Side-chain substitutions in a minibinder against RNA polymerase subunit sigma-70

The target is RNA polymerase subunit sigma-70, or possibly one domain of it, with the sequence: MVEITTEEIGYMKKILECYYFAQDQQQKELRHALELQILLEQECKVSGMPYDSYGNGCSVSFPEGSYLQQLSIEIATHDVDAKRWMQKFKGLDKTHKINYRLNRLPKDQKETLLSVYRRGISVYKLAEKAGISTQAYHDRINTAIRHMLEVE

The starting design is a minibinder of 89 residues: SEERRAAIERLGRNMPRNSPHRVDLDRLDRKVARAERALDADQKAELIEAMDEGPQALFDYLLYLFGGAESEDLREIAREAAREVLEGL

Predicted structure:
């Protein structure tokens, strides 16, 4: 008889926390890259450089040490960091079958885990909205994690 | 597409009165429509929910699609749509 331990449940919870943290960090890096790209395009218009000649992300076309080169390098740095965060959460997904397991859960259990781990809503608020105790909500979370682990 | 169009209209009403959102709503709709065609049913529902919540939620969801998409076409479409929303904020 296969039994899932409290330690295994706790470990999967940490995996979910790391998975969604990495996704959040990737989104922050992509946001910064987009904001800087808009700024770069505006600065290229002011300095008279063609808009489309810099749009490929190549910093070689700008003078070394220039403000435009610094923006281009910063954009590239955010893109690299975003890729590193993506590799982290995709690696966690591959190792632990996170999306495969989540998609095989009953819909209410999937939404419970997404509310806690993806959306980051406190268990206190979630329990209050559901009209149950915080302990009862923690039991729902543990049940959903157990079912997730039981998916082959 | 009626759900998407209705959500776009609600999005426009949720933007500040002095926002330039009305000038770009048709362009945003076309970019969101391209992204929607590449989405499965759950993703489409999530996209509509994000649009109903507001422009910040839509931006966050489009970034999520951009960062997580396996298809290069979907990644580029999501990036273009996210940029359009960002410029309207």
């Amino acid at each position: 008889m296969v039994e899932i331990t409290t330690e295994e449940i706790g470990y999967m919870k940490k995996i979910l926390e790391c998975y969604y943290f990495a996704q959040d960090q990737q989104q922050k890096e992509l946001r910064h890259a987009l904001e800087l790209q808009i700024l770069l395009e505006q600065e290229c218009k002011v300095s008279g450089m063609p808009y489309d000649s810099y749009g490929n992300g190549c910093s070689v076309s700008f003078p070394e040490g220039s403000y435009l080169q610094q923006l281009s390098i910063e954009i590239a740095t955010h893109d690299v960091d975003a890729k590193r965060w993506m590799q982290k959460f995709k690696g966690l997904d591959k190792t632990h079958k996170i999306n495969y397991r989540l998609n095989r859960l009953p819909k209410d259990q999937k939404e419970t885990l997404l509310s806690v781990y993806r959306r980051g809503i406190s268990v206190y608020k979630l329990a209050e909205k559901a009209g149950i105790s915080t302990q009862a909500y923690h039991d729902r979370i543990n049940t959903a994690i157990r079912h997730m682990l039981e998916v082959e | 597409s009626e759900e998407r169009r209705a959500a776009i209209e609600r999005l426009g009403r949720n933007m500040p009165r002095n926002s330039p959102h009305r000038v770009d709503l048709d362009r945003l709709d076309r970019k969101v429509a391209r992204a929607e065609r590449a989405l499965d049913a759950d993703q489409k529902a999530e996209l509509i929910e994000a649009m109903d919540e507001g422009p910040q939620a839509l931006f966050d969801y489009l970034l999520y699609l951009f960062g997580g998409a396996e298809s290069e076409d979907l990644r580029e479409i999501a990036r273009e749509a996210a940029r359009e929303v960002l410029e309207g904020l």

The site is largely helical and centers on a hydrophobic strip of the target formed by L30, L34 and I38, with polar and charged residues alongside. On helix 4 of the binder, F59 lies against target R31, L63 against Q27 and R31, and F66 against L30, while the backbone of G67 hydrogen-bonds to target Q26. On helix 5, binder R79 and L86 cover target L34, and binder R83 and E87 cover target I38. L86 also meets target E35, and R83 forms a salt bridge with target E41. From helix 3, binder E46 pairs with target R118.

All structures and binding outcomes here are computed, so experiments might show something different. Each round makes substitutions in the binder and compares the result with the reference, the best design up to that point.

1. The substitution considered first is G68->Q, and predicted binding improves greatly. Glycine, at the end of helix 4, only grazes target Q26 and K90, whereas glutamine reaches lightly to Y19, Q23, F89, K90 and N99. Elsewhere, binder H21 engages target Q42 and binder F59 reaches target L34, though the G67 bond to target Q26 is lost. A longer side chain that favors a helix more than glycine does may both fill space and steady this turn. The variant becomes the reference.

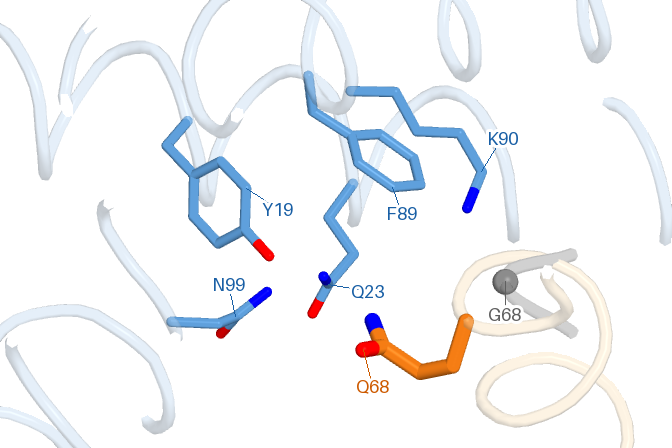
G68->Q beside target Y19, Q23, F89, K90 and N99, with the old side chain gray, the new one orange and target residues blue. Only one of the repeated predictions is pictured each time, with dashes for its possible hydrogen bonds; the text counts only contacts that most of the models share.

2. If the binder is given F66->V, it is expected to bind about as well as before. Valine still rests on target L30 from helix 4, which suggests that this contact does not need an aromatic ring. Binder D42 and E46 gain salt bridges to target K110 and R118, while some packing is lost elsewhere. The reference keeps F66.

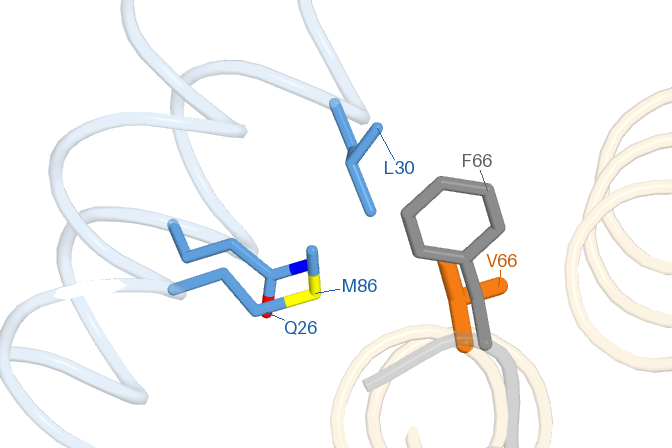
F66->V with target Q26, L30 and M86.

3. If H21->R goes ahead, the variant is predicted to roughly match the reference. This loop histidine lies against target Q42 and hydrogen-bonds to it. Arginine gives that up and sits near the like charge of target K45. Since even this costs little, the Q42 contact is probably peripheral. H21 stays.

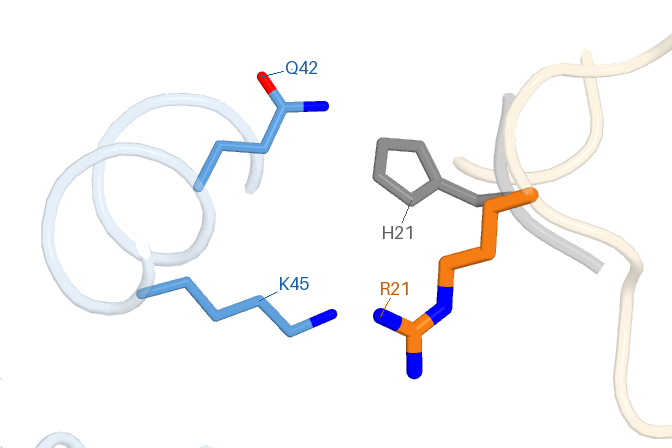
H21->R with target Q42 and K45.

4. Applied to the reference, F66->T is essentially neutral for modelled binding. The small, polar threonine only brushes target L30. Binder E46 gains salt bridges to target R118 and R119, while binder G67 loses a backbone hydrogen bond to target K90. Together with round 2, this implies that bulk at position 66 is dispensable. The substitution is not carried forward.

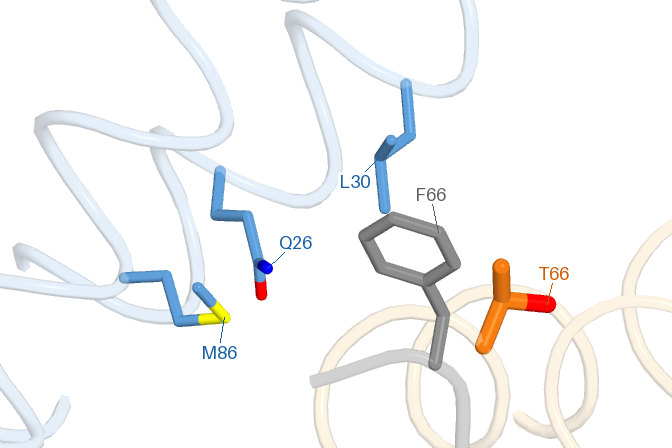
F66->T with target Q26, L30 and M86.

5. The binder is modified through S71->D, and its predicted affinity falls. Neither residue makes a lasting target contact from this loop, but the backbones of binder G67 and A69 lose their hydrogen bonds to target K90, and G67 turns to target Q26. Another acid among binder E70, E72 and D73 may distort the loop, which would make the effect indirect. S71 is retained.

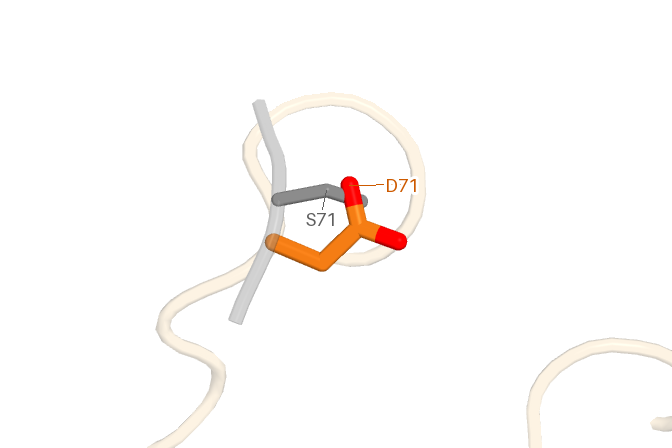
S71->D, with the old binder laid onto the new pose and no target residue near enough to draw.

6. Here the substitutions are G67->F and L86->H, and predicted binding worsens sharply. In the reference, G67 on helix 4 bonds through its backbone to target K90, and L86 on helix 5 nestles against target L34, E35 and I38. The variant cannot be placed reliably on the target, so its contacts are unknown. A ring may not fit where glycine sits, and histidine may suit the hydrophobic strip poorly, but the effects cannot be separated. Neither is kept.

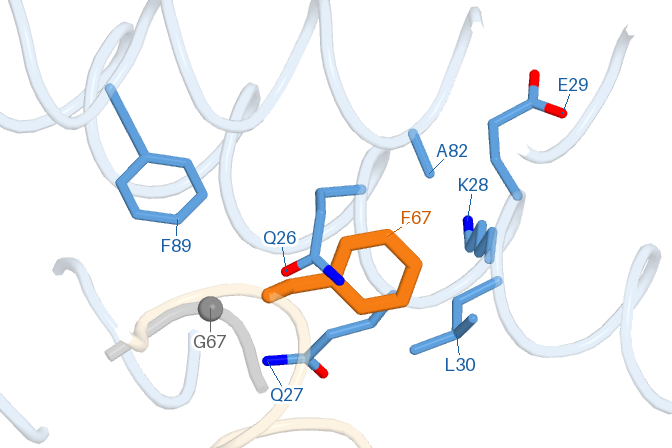
G67->F, with the variant laid onto the earlier design's pose, among target residues including Q26, Q27, L30 and F89.

7. Given A69->E, the binder is expected to bind less well. The loop alanine makes a backbone hydrogen bond to target K90, whereas glutamate finds no steady partner. Binder H21 also leaves target Q42, and binder Y64 loses its packing against target R118. As in round 5, extra negative charge may unsettle an already acidic loop, although the contacts do not establish the cause. The reference is unchanged.

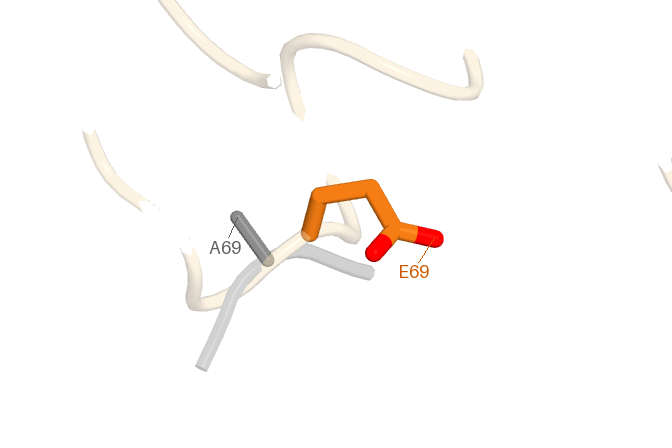
A69->E, with no target residue close enough to be shown.

8. With E76->R in place, computed binding is about level with the reference. This helix 5 position has no persistent target contact with either side chain, which probably explains why its charge can be reversed. A hydrogen bond appears between binder Q68 and target N99 without evident benefit. E76 remains.

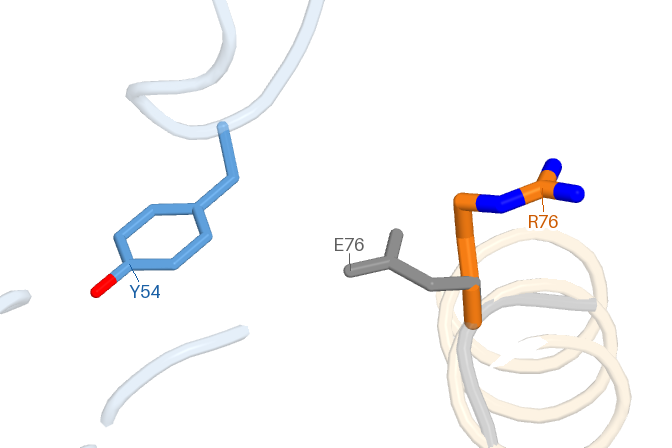
E76->R with target Y54.

9. Applied together, F59->I and E87->R favor predicted binding. On helix 5, E87 rests on target I38 but lies close to the like charge of target E41. Arginine preserves the packing and forms a salt bridge with E41. On helix 4, isoleucine only skims target R31, where phenylalanine covered R31 and L34, and binder Q56 and D60 now engage R31 by a hydrogen bond and a salt bridge. Better charge pairing at either site could explain the gain, so neither substitution takes the credit alone. Both enter the reference.

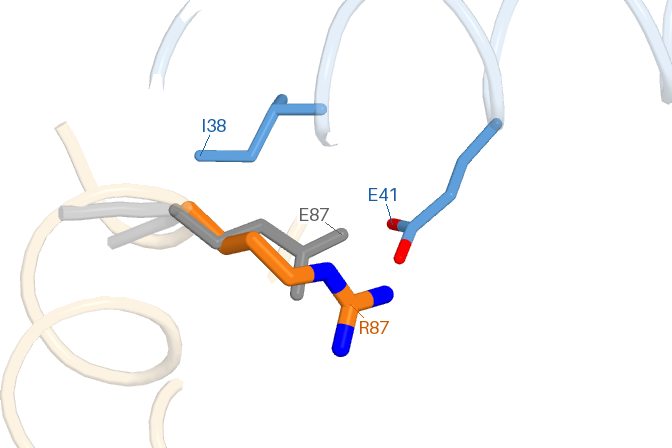
E87->R with target I38 and E41.

10. The binder is altered by D52->G, and its modelled affinity holds about steady. Neither residue has a stable target contact from this point on helix 3. Glycine can loosen a helix, and binder Y64 does lose its hydrogen bond to target R118, but no clear penalty follows. The reference keeps D52.

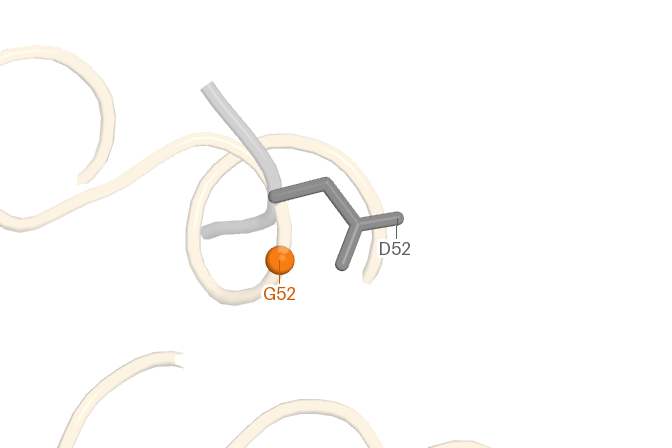
D52->G, with no target residue within drawing range.

11. The pair examined here is Y64->E and G67->Y, and computed binding becomes far worse. Both lie on helix 4, where Y64 leans on and hydrogen-bonds to target R118 and the G67 backbone bonds to target K90. No dependable arrangement of the new complex emerges. Removing the ring at 64 may matter, but the parallel with round 6 suggests that a large side chain at 67 obstructs close approach. Both are dropped.

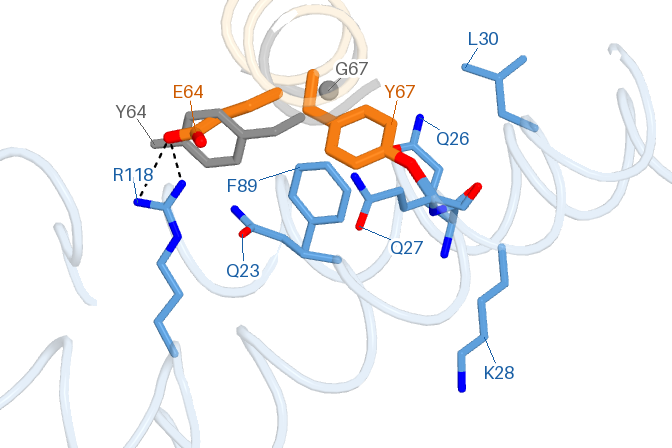
G67->Y and Y64->E among target residues including Q23, Q26, Q27, F89 and R118.

12. If the binder receives E46->D, it is predicted to bind much as before. Aspartate keeps the charge but is a methylene shorter, and the salt bridge from helix 3 to target R118 disappears. This bridge has come and gone in earlier rounds without tracking the outcome, so it probably contributes little. E46 is retained.

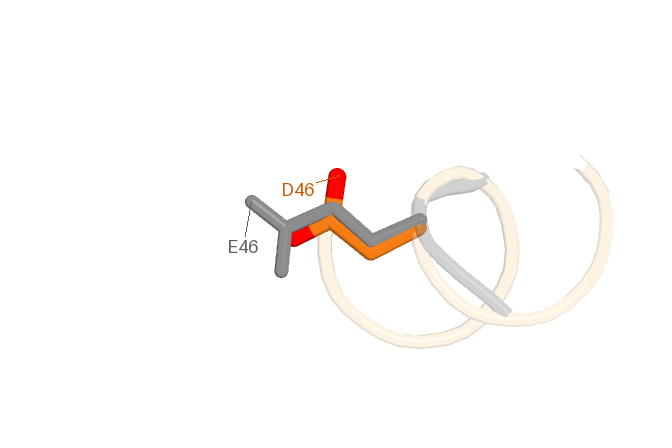
E46->D, with the old binder laid onto the new pose and no target residue close enough to draw.

13. If L63->H and G67->D go ahead, the reference is predicted to be by far the better binder. L63 on helix 4 sits against target Q27, L30 and R31, a turn away from G67 and its backbone bond to target K90. The variant's position on the target is too uncertain to assign contacts. Either substitution could be responsible, although a replacement of G67 again accompanies a large loss. Neither is adopted.

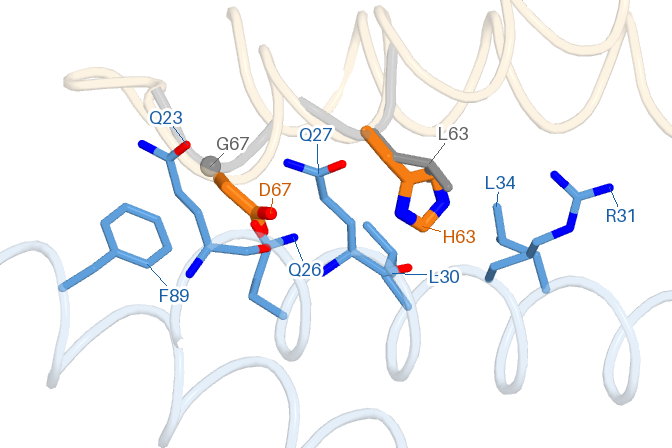
L63->H and G67->D, with the variant laid onto the earlier design's pose, near target residues including Q26, Q27, L30 and R31.

14. Applied to the reference, Q68->E makes little difference to predicted binding. Glutamine's light contacts give way to hydrogen bonds from glutamate to target Y19 and Q23. The cost of drawing a carboxylate out of water may offset those bonds. The similar results suggest that length and helix preference matter more here than charge. Q68 stays.

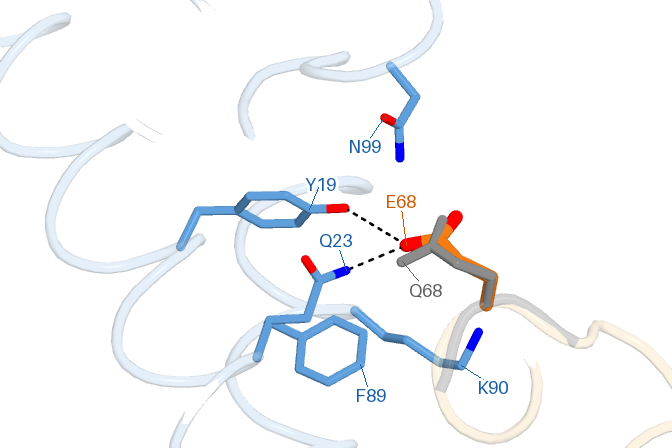
Q68->E with target Y19, Q23, F89, K90 and N99.

15. The binder is modified through L63->I and L86->E, and its computed affinity falls steeply. Isoleucine keeps leucine's contacts with target Q27, L30 and R31. Glutamate at 86 still meets target I38, but leaves L34 and brings a negative charge beside E35. The backbone bonds from binder G67 and A69 to target K90 also vanish. Repulsion and lost hydrophobic cover at 86 are a plausible cause, though neither substitution is tested alone. The reference stands.

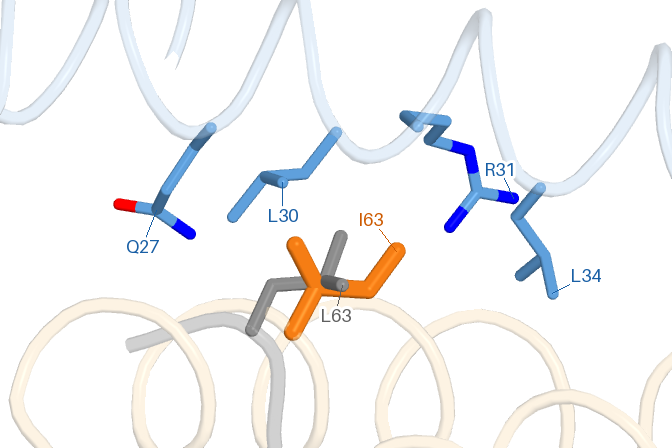
L63->I with target Q27, L30, R31 and L34.

16. The substitution in this round is L63->N, and predicted binding roughly holds. Asparagine still lies against target Q27 and L30, and a backbone hydrogen bond forms with target Q26. It gives up target R31, which binder I59 now covers. Such compensation may be why a polar residue of similar size is tolerated here. The reference keeps L63.

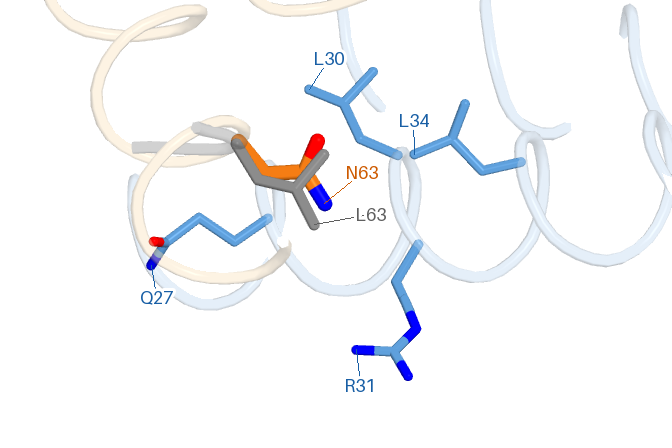
L63->N with target Q27, L30, R31 and L34.

17. If the binder is given A69->F, it is expected to bind better. Phenylalanine makes only glancing contact with target K90, where alanine had a backbone hydrogen bond, and binder E46 gains a salt bridge to target R119. These contacts do not readily explain the improvement. Because glutamate and phenylalanine both lose the K90 bond with opposite results, an effect on loop shape seems more plausible. F69 is carried forward.

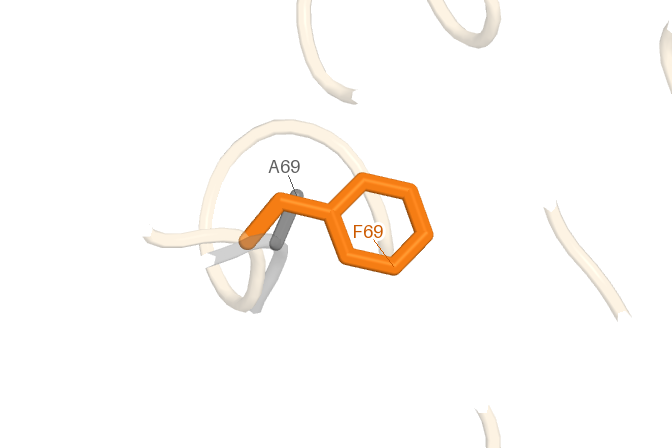
A69->F, with no target residue near enough to appear.

The best design combines G68->Q, F59->I, E87->R and A69->F. It is predicted to bind far better than the start, and its interface is modelled with confidence. Its sequence is: SEERRAAIERLGRNMPRNSPHRVDLDRLDRKVARAERALDADQKAELIEAMDEGPQALIDYLLYLFGQFESEDLREIAREAAREVLRGL

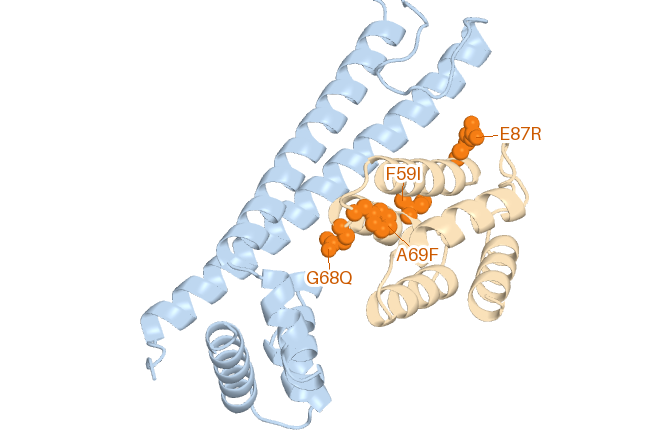
The whole final complex, with the target pale blue, the binder pale orange and the side chains that differ from the start as orange spheres.

The predictions favor a binder whose helices 4 and 5 cover the target's L30, L34 and I38 strip. Binder positions 63 and 66 cover L30 and allow some latitude, with asparagine tolerated at 63 and valine or threonine at 66. Leucine at 86 and the long arginine side chains at 79, 83 and 87 cover the rest. Around the strip, the favored design matches charges, pairing binder R87 with target E41 and binder D60 with target R31, an arrangement reached together with the smaller isoleucine at 59. Binder Y64 rests on target R118, while the salt bridge from binder E46 appears optional.

At the end of binder helix 4, the predictions favor glycine at 67, glutamine or glutamate at 68, and phenylalanine at 69. They argue against adding acids at loop positions 69 and 71. They also caution against replacing G67 or putting a polar or acidic residue at 86, although that evidence comes entirely from paired substitutions.